# Mutational analysis of a nanobody directed at a DUF2703 protein

The site on the DUF2703 domain-containing protein from a Deltaproteobacteria bacterium posed a problem of solvation. It comprised a helix and a neighbouring strand, with several glutamates and an arginine set among a few nonpolar side chains. Any binder covering such a surface had to compensate for the water displaced from its charged groups.

Target sequence: MRKILVEYLRLEKEGNTCSRCASSEDVVKRVVREFSEENPGVEIELKEIPLDEKRIGESNTLRINGKDIKEILKTGEEIKTLCVSGCDMIGGTMYCNSFVYKGKVVDSLPEEMLREALRLVIDKA

Starting nanobody (VHH) sequence: QVQLQESGGGSVQPGGSLTLSCAASGYDDIILRMGWFRQAPGKENEGVAAINIENGRTTYADSVKGRFTISRDNAKDTVYLRMNSLKPEDTAIYYCASLSFNPRTNKFRWYWGQGTQVTVSS

Predicted starting complex, target first:
């Protein structure tokens, strides 16, 4: 049986997160369930890790078995973009992680990006 | 933890029918999907049929479409596999399996029964 730990890190303040993180988190929950349905013999644990304002720079980070999705897919450098909803939450300027997938910078985690990363992890196990 | 109890296996002649049942118990988890897998001697485990517990949608392997029907009893956490027009190629150990979700640990995990033998021979 193959065990996978999926960790999603996002800013949480007063029970809320920024819009890109909320969107990414919805994708993570749905894809993890669907991937589990499609892959008997795989156990997946999902950890949603709330961050405080001191760890803003880690917001919108996805790890699989401790390894960042950017490293798994070899998509290069960490990219941060202005997070307007996060700025409103903290009353200041906030830059959040963005994803690079198929040559495009996107704010929210693409579903296909997570599926590809999960496939690579179970194939390399 | 989910426990699965299969029953209904046995021997039949080609063209015969059998119905397998699988009862789920001891659930601390939410059962998301139940289904049947089979393994013939010297072959890999093959998915046969599955049902999504929440919405009742079913899937079947191509080799059994039109011959096998999976269904469930909502009141008893039991699924059934009605197997018609059985062929010698259907001879295998049939395993009930479930995908379950523990909302306290956020774990998605497959559970397996011990298997029941189905033999199709004249």
């Amino acid at each position: 049986m193959r065990k996978i730990l999926v960790e999603y890190l996002r800013l949480e303040k007063e029970g809320n997160t920024c819009s890109r993180c909320a969107s990414s988190e919805d994708v993570v929950k749905r894809v993890v369930r669907e991937f589990s349905e499609e892959n008997p013999g795989v156990e997946i644990e999902l950890k949603e890790i709330p961050l405080d304002e001191k760890r803003i720079g880690e917001s919108n980070t996805l790890r699989i078995n401790g390894k960042d999705i950017k490293e798994i897919l070899k998509t290069g450098e960490e990219i941060k973009t202005l997070c307007v909803s996060g700025c409103d939450m903290i009353g200041g300027t906030m830059y959040c992680n963005s994803f690079v997938y198929k040559g495009k910078v996107v704010d929210s985690l693409p579903e296909e990006m997570l599926r590809e990363a999960l496939r690579l992890v179970i194939d390399k196990a | 933890q989910v426990q699965l109890q299969e029953s209904g296996g046995g021997s039949v002649q080609p063209g015969g029918s059998l119905t397998l049942s699988c009862a789920a118990s001891g659930y601390d988890d939410i059962i998301l999907r139940m289904g049947w897998f089979r393994q013939a001697p010297g072959k890999e485990n093959e998915g046969v049929a599955a049902i999504n517990i929440e919405n009742g949608r079913t899937t079947y392997a191509d080799s059994v479409k039109g011959r096998f029907t999976i269904s469930r009893d909502n009141a008893k956490d039991t699924v059934y596999l009605r197997m018609n027009s059985l062929k010698p190629e259907d001879t295998a150990i049939y395993y009930c399996a479930s995908l379950s979700f523990n909302p306290r640990t956020n774990k998605f995990r497959w559970y397996w029964g011990q298997g029941t033998q189905v033999t199709v021979s004249s």

All structures and binding outcomes were computed, with no affinity measurements behind them. Residues were numbered sequentially along each chain, not by an antibody scheme. Each step mutated the best design so far, termed the parent sequence.

## L99R/W110F

Both mutations fell in CDR3. Binder L99 lay against S36 and E37 of the target helix, while W110 hydrogen-bonded to the S36 backbone and rested on target E37 and P40. L99R/W110F was predicted to be a major setback. The variant could not be placed reliably on the target. Loss of the indole hydrogen bond or crowding by arginine may have been responsible, but the two were not separated.

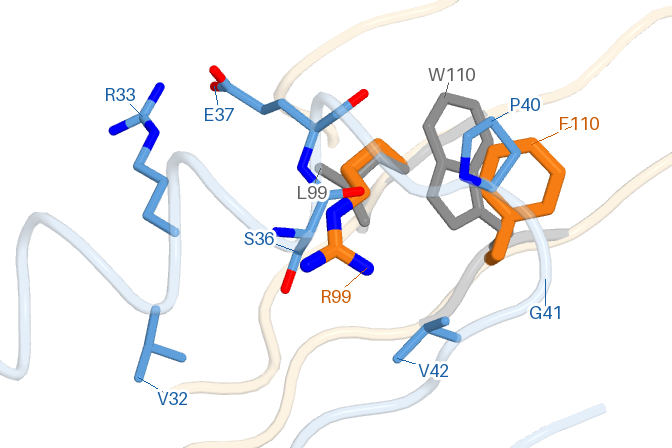
L99R/W110F is overlaid on the parent's pose near target S36, E37 and P40, with old side chains gray, new ones orange and target residues blue. Throughout, dashed lines are the polar contacts of just the one model drawn; the text goes by what most predictions agree on, which may be fewer bonds.

## N52F

Binder N52, in CDR2, only grazed target R33 and E37. Predicted binding after N52F was much weaker, and no dependable complex emerged. The marginal original contacts did not explain so large a loss, although a rigid, nonpolar ring may have fitted poorly beside two charged side chains.

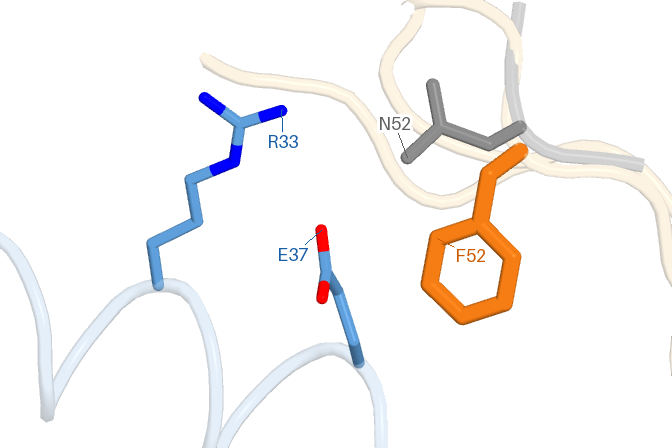
Binder N52F is shown beside target R33 and E37.

## K107R

This step changed CDR3 residue K107, which formed a salt bridge with E43 and lay against E45 on the target strand. What followed was a predicted enhancement of binding, and K107R entered the parent sequence. R107 rested on E43 and formed salt bridges with both glutamates. Its broad guanidinium group probably spanned the two carboxylates more readily than the single amine of lysine.

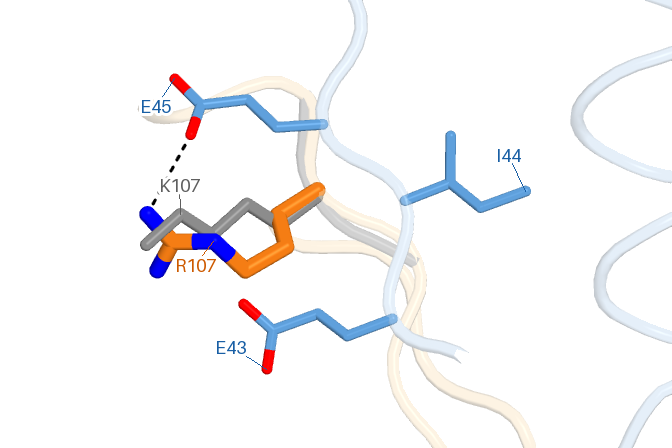
Binder K107R is shown with target E43, I44 and E45.

## R107H

The new binder arginine, which bridged target E43 and E45, was replaced by histidine. Versus the parent sequence, R107H bound worse in the model. H107 touched and hydrogen-bonded to E45, but both salt bridges were gone. A shorter, mostly neutral side chain was presumably a poorer partner for this acidic pair, and R107 was retained.

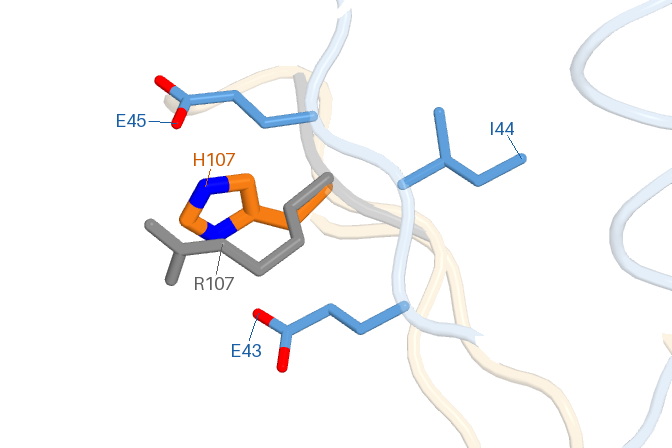
Binder R107H appears alongside target E43, I44 and E45.

## N106Y/W110S

In CDR3, N106 lay against target L46 and hydrogen-bonded to its backbone, while W110 contacted target S36, E37 and P40. The computed verdict on N106Y/W110S was sharply reduced binding. No trustworthy binding mode was found. Serine would have removed most of the contact surface at position 110, and tyrosine may have disturbed the pairing with L46, so either could have contributed.

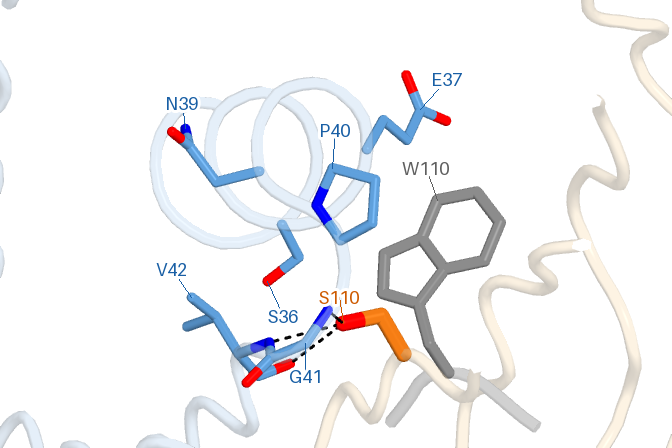
The binder's W110S mutation is shown near target S36, E37 and P40.

## F108R

Binder F108 connected the two parts of the site. Its ring sat on V32, R33 and S36 of the target helix, and its backbone hydrogen-bonded to that of strand residue I44. F108R was likely a severe setback, as predicted, and left the binder's position uncertain. The mutation probably sacrificed aromatic packing while bringing a positive charge close to target R33.

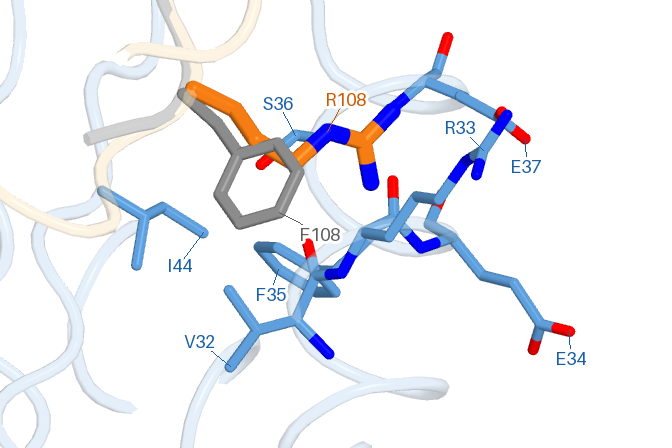
Binder F108R is superimposed on the parent's pose near target V32, R33, S36 and I44.

## R33G

The binder's own R33, in CDR1, made only glancing contact with target E37. Modelled binding after R33G was weaker. Glycine made no persistent contact with the target, but so little had been lost that the contacts offered no clear explanation. Removing a positive charge near E37 or loosening the loop could have accounted for the result.

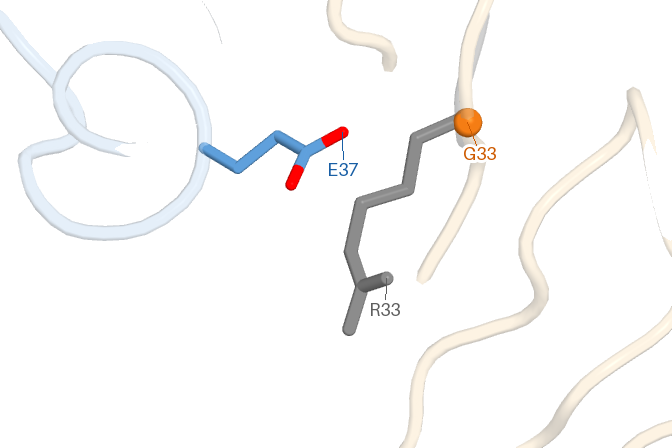
Binder R33G is shown with target E37.

## R107N/W110F

The binder was altered at R107, which paired with target E43 and E45, and at W110, which bonded to the target S36 backbone and covered E37 and P40. A large predicted impairment followed, with no reliably defined complex. Asparagine lacked the charge for salt bridges and phenylalanine lacked the indole NH, so the grip on both strand and helix may have suffered.

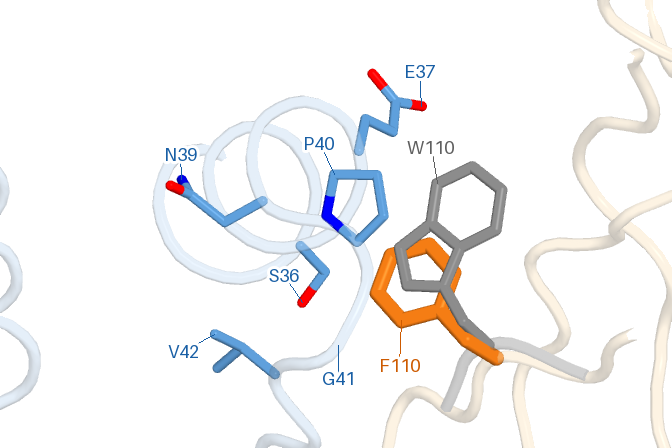
The binder's W110F mutation is laid onto the parent's pose beside target S36, E37 and P40.

## R33K/F108Y

Binder R33 lightly touched target E37, and binder F108 contacted target V32, R33, S36 and the I44 backbone. Compared with the parent sequence, R33K/F108Y was predicted to bind better, and both mutations were carried forward.

K33 hydrogen-bonded to the target E37 backbone, Y108 preserved the phenylalanine's contacts, and binder R107 gained packing against target E45. Lysine may have positioned its charged end more suitably than arginine, while tyrosine kept a ring on the helix. Neither mutation was tested alone, so the gain belonged to the pair.

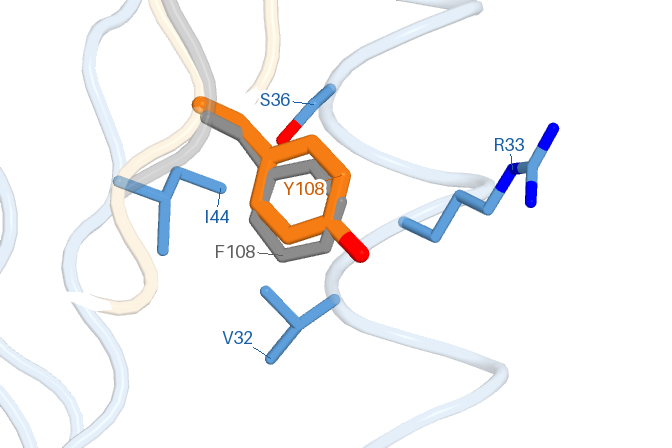
The binder's F108Y mutation is shown against target V32, R33, S36 and I44.

## L32M/L99I

Binder L32, in CDR1, leaned on target R33, and L99 lay against target S36 and E37. The predicted verdict on L32M/L99I was essentially unchanged binding, and the parent sequence was kept. M32 reached target E37 as well as R33, while I99 reproduced the leucine's contacts. These nonpolar exchanges added no hydrogen bond or charge pair, which may explain why the extra contact brought no evident benefit.

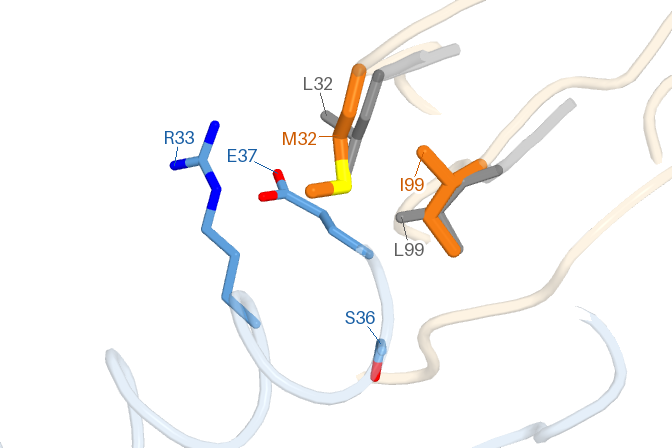
Binder L32M/L99I is shown with target R33, S36 and E37.

## L32N/Y108Q

Two amides replaced binder L32, which touched target R33, and Y108, whose ring covered target V32, R33 and S36. L32N/Y108Q was expected to be a substantial setback. Modelling gave no convincing arrangement of the two proteins. Both mutations removed nonpolar surface from around target R33, a plausible cause that agreed with the earlier loss of the ring in F108R.

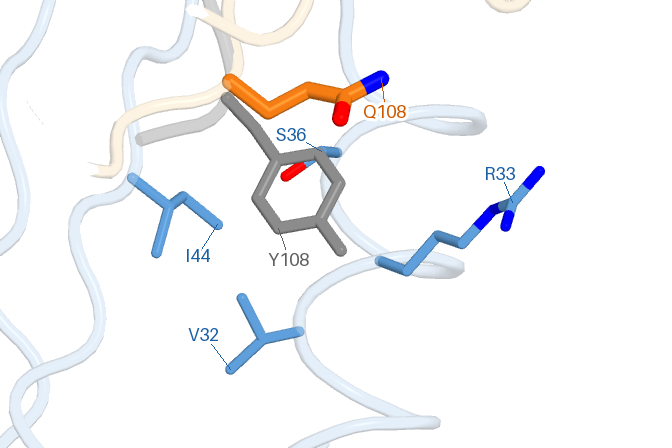
The binder's Y108Q mutation is overlaid on the parent's pose near target V32, R33, S36 and I44.

## R109L

CDR3 residue R109 lay along target E43 and formed a salt bridge with it. Computed binding after R109L was weaker. L109 still touched E43 and also reached target M1, but the salt bridge disappeared, as did the packing of binder R107 against E43. The added nonpolar contact apparently did not compensate for the lost charge pair.

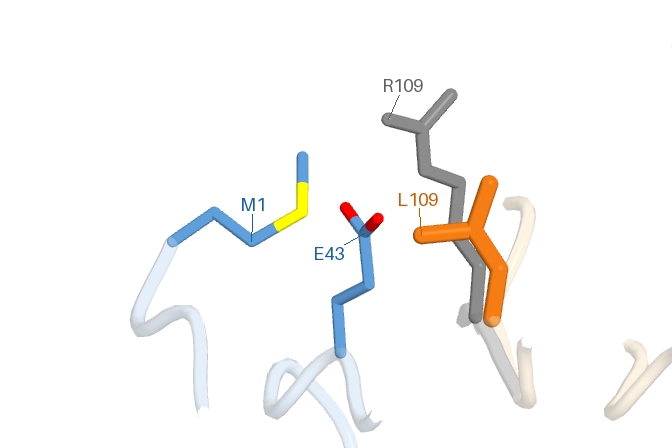
Binder R109L is shown beside target M1 and E43.

## W110Q

This step changed only binder W110, which bonded to the target S36 backbone and rested on E37 and P40. The predicted consequence was a severe impairment, and the complex could not be modelled with confidence. Glutamine could still donate a hydrogen bond, which suggested that the broad indole surface mattered. The earlier phenylalanine and serine variants fitted a preference for tryptophan, although each had carried a second mutation.

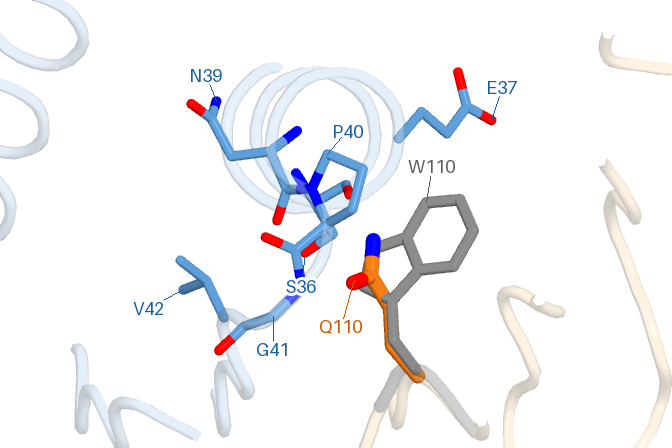
Binder W110Q is superimposed on the parent's pose near target S36, E37 and P40.

## N52K/L99H

In the parent sequence, binder N52 had no lasting target contact, and L99 lay against target S36 and E37. Relative to that parent, N52K/L99H bound better in the prediction, and both mutations were adopted.

K52 formed a salt bridge with target E37. H99 kept the leucine's packing and added hydrogen bonds to S36 and the E37 backbone. Binder K33 also gained packing and a salt bridge with E37, and W110 gained a bond to its backbone, whereas binder E54 lost its salt bridge with target R33. The denser polar network around E37 probably outweighed that loss, though the mutations' separate shares were unknown. Unlike phenylalanine at position 52, lysine offered flexibility and a complementary charge.

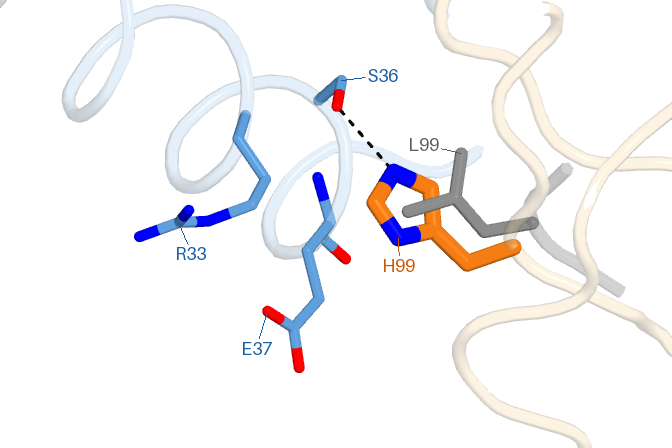
The binder's L99H mutation is shown with target R33, S36 and E37.

## H99Q/Y108E

Binder H99 hydrogen-bonded to target S36 and E37, while Y108 sat on target V32, R33 and S36 and paired with the I44 backbone. The modelled verdict on H99Q/Y108E was greatly reduced binding, with no credible placement on the target. Glutamate removed the ring at position 108 and added negative charge near an already acidic site, which was probably costly. Glutamine may also have disrupted the histidine's hydrogen bonds.

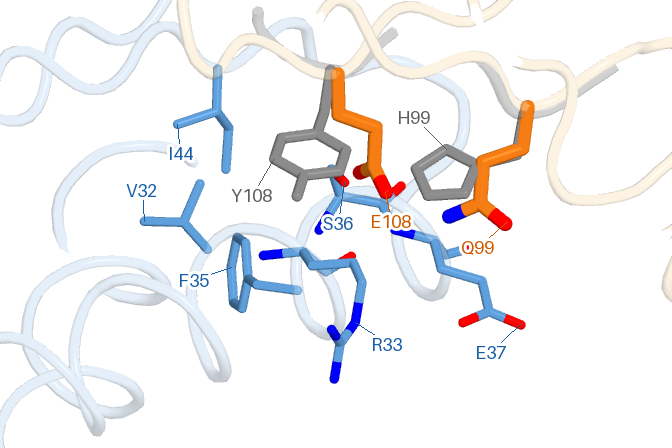
Binder H99Q/Y108E is laid onto the parent's pose near target V32, R33, S36, E37 and I44.

## R33K/N52K/L99H/K107R/F108Y

The best design combined these five mutations. It was predicted to bind far better than the starting nanobody, and its interface was modelled with confidence.

Final sequence: QVQLQESGGGSVQPGGSLTLSCAASGYDDIILKMGWFRQAPGKENEGVAAIKIENGRTTYADSVKGRFTISRDNAKDTVYLRMNSLKPEDTAIYYCASHSFNPRTNRYRWYWGQGTQVTVSS

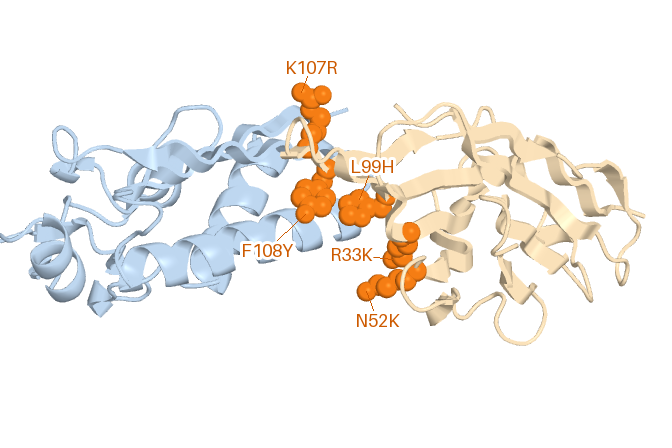
The whole final complex is shown with the target pale blue, the binder pale orange and side chains that differ from the start as orange spheres.

## What the predictions favoured

The predictions favoured an aromatic CDR3 centre flanked by positive charges. Binder position 108 suited phenylalanine or tyrosine against target V32, R33 and S36, and position 110 suited tryptophan, which combined packing on E37 and P40 with hydrogen bonds to the helix backbone. Main-chain bonds from binder N106 and Y108 to target L46 and I44 held the loop along the strand, while framework F37 and W112 rested on target P40.

Around this centre, the preferred binder presented arginines at 107 and 109 to the strand glutamates, with both forming salt bridges to E43 in the final model and R107 also touching E45. Lysines at binder 33 and 52 paired with target E37, and H99 added hydrogen bonds without giving up packing. The predictions argued against replacing the rings at 108 or 110 with polar or charged side chains, removing positive charge at binder 33, 107 or 109, and placing a bulky nonpolar ring at 52.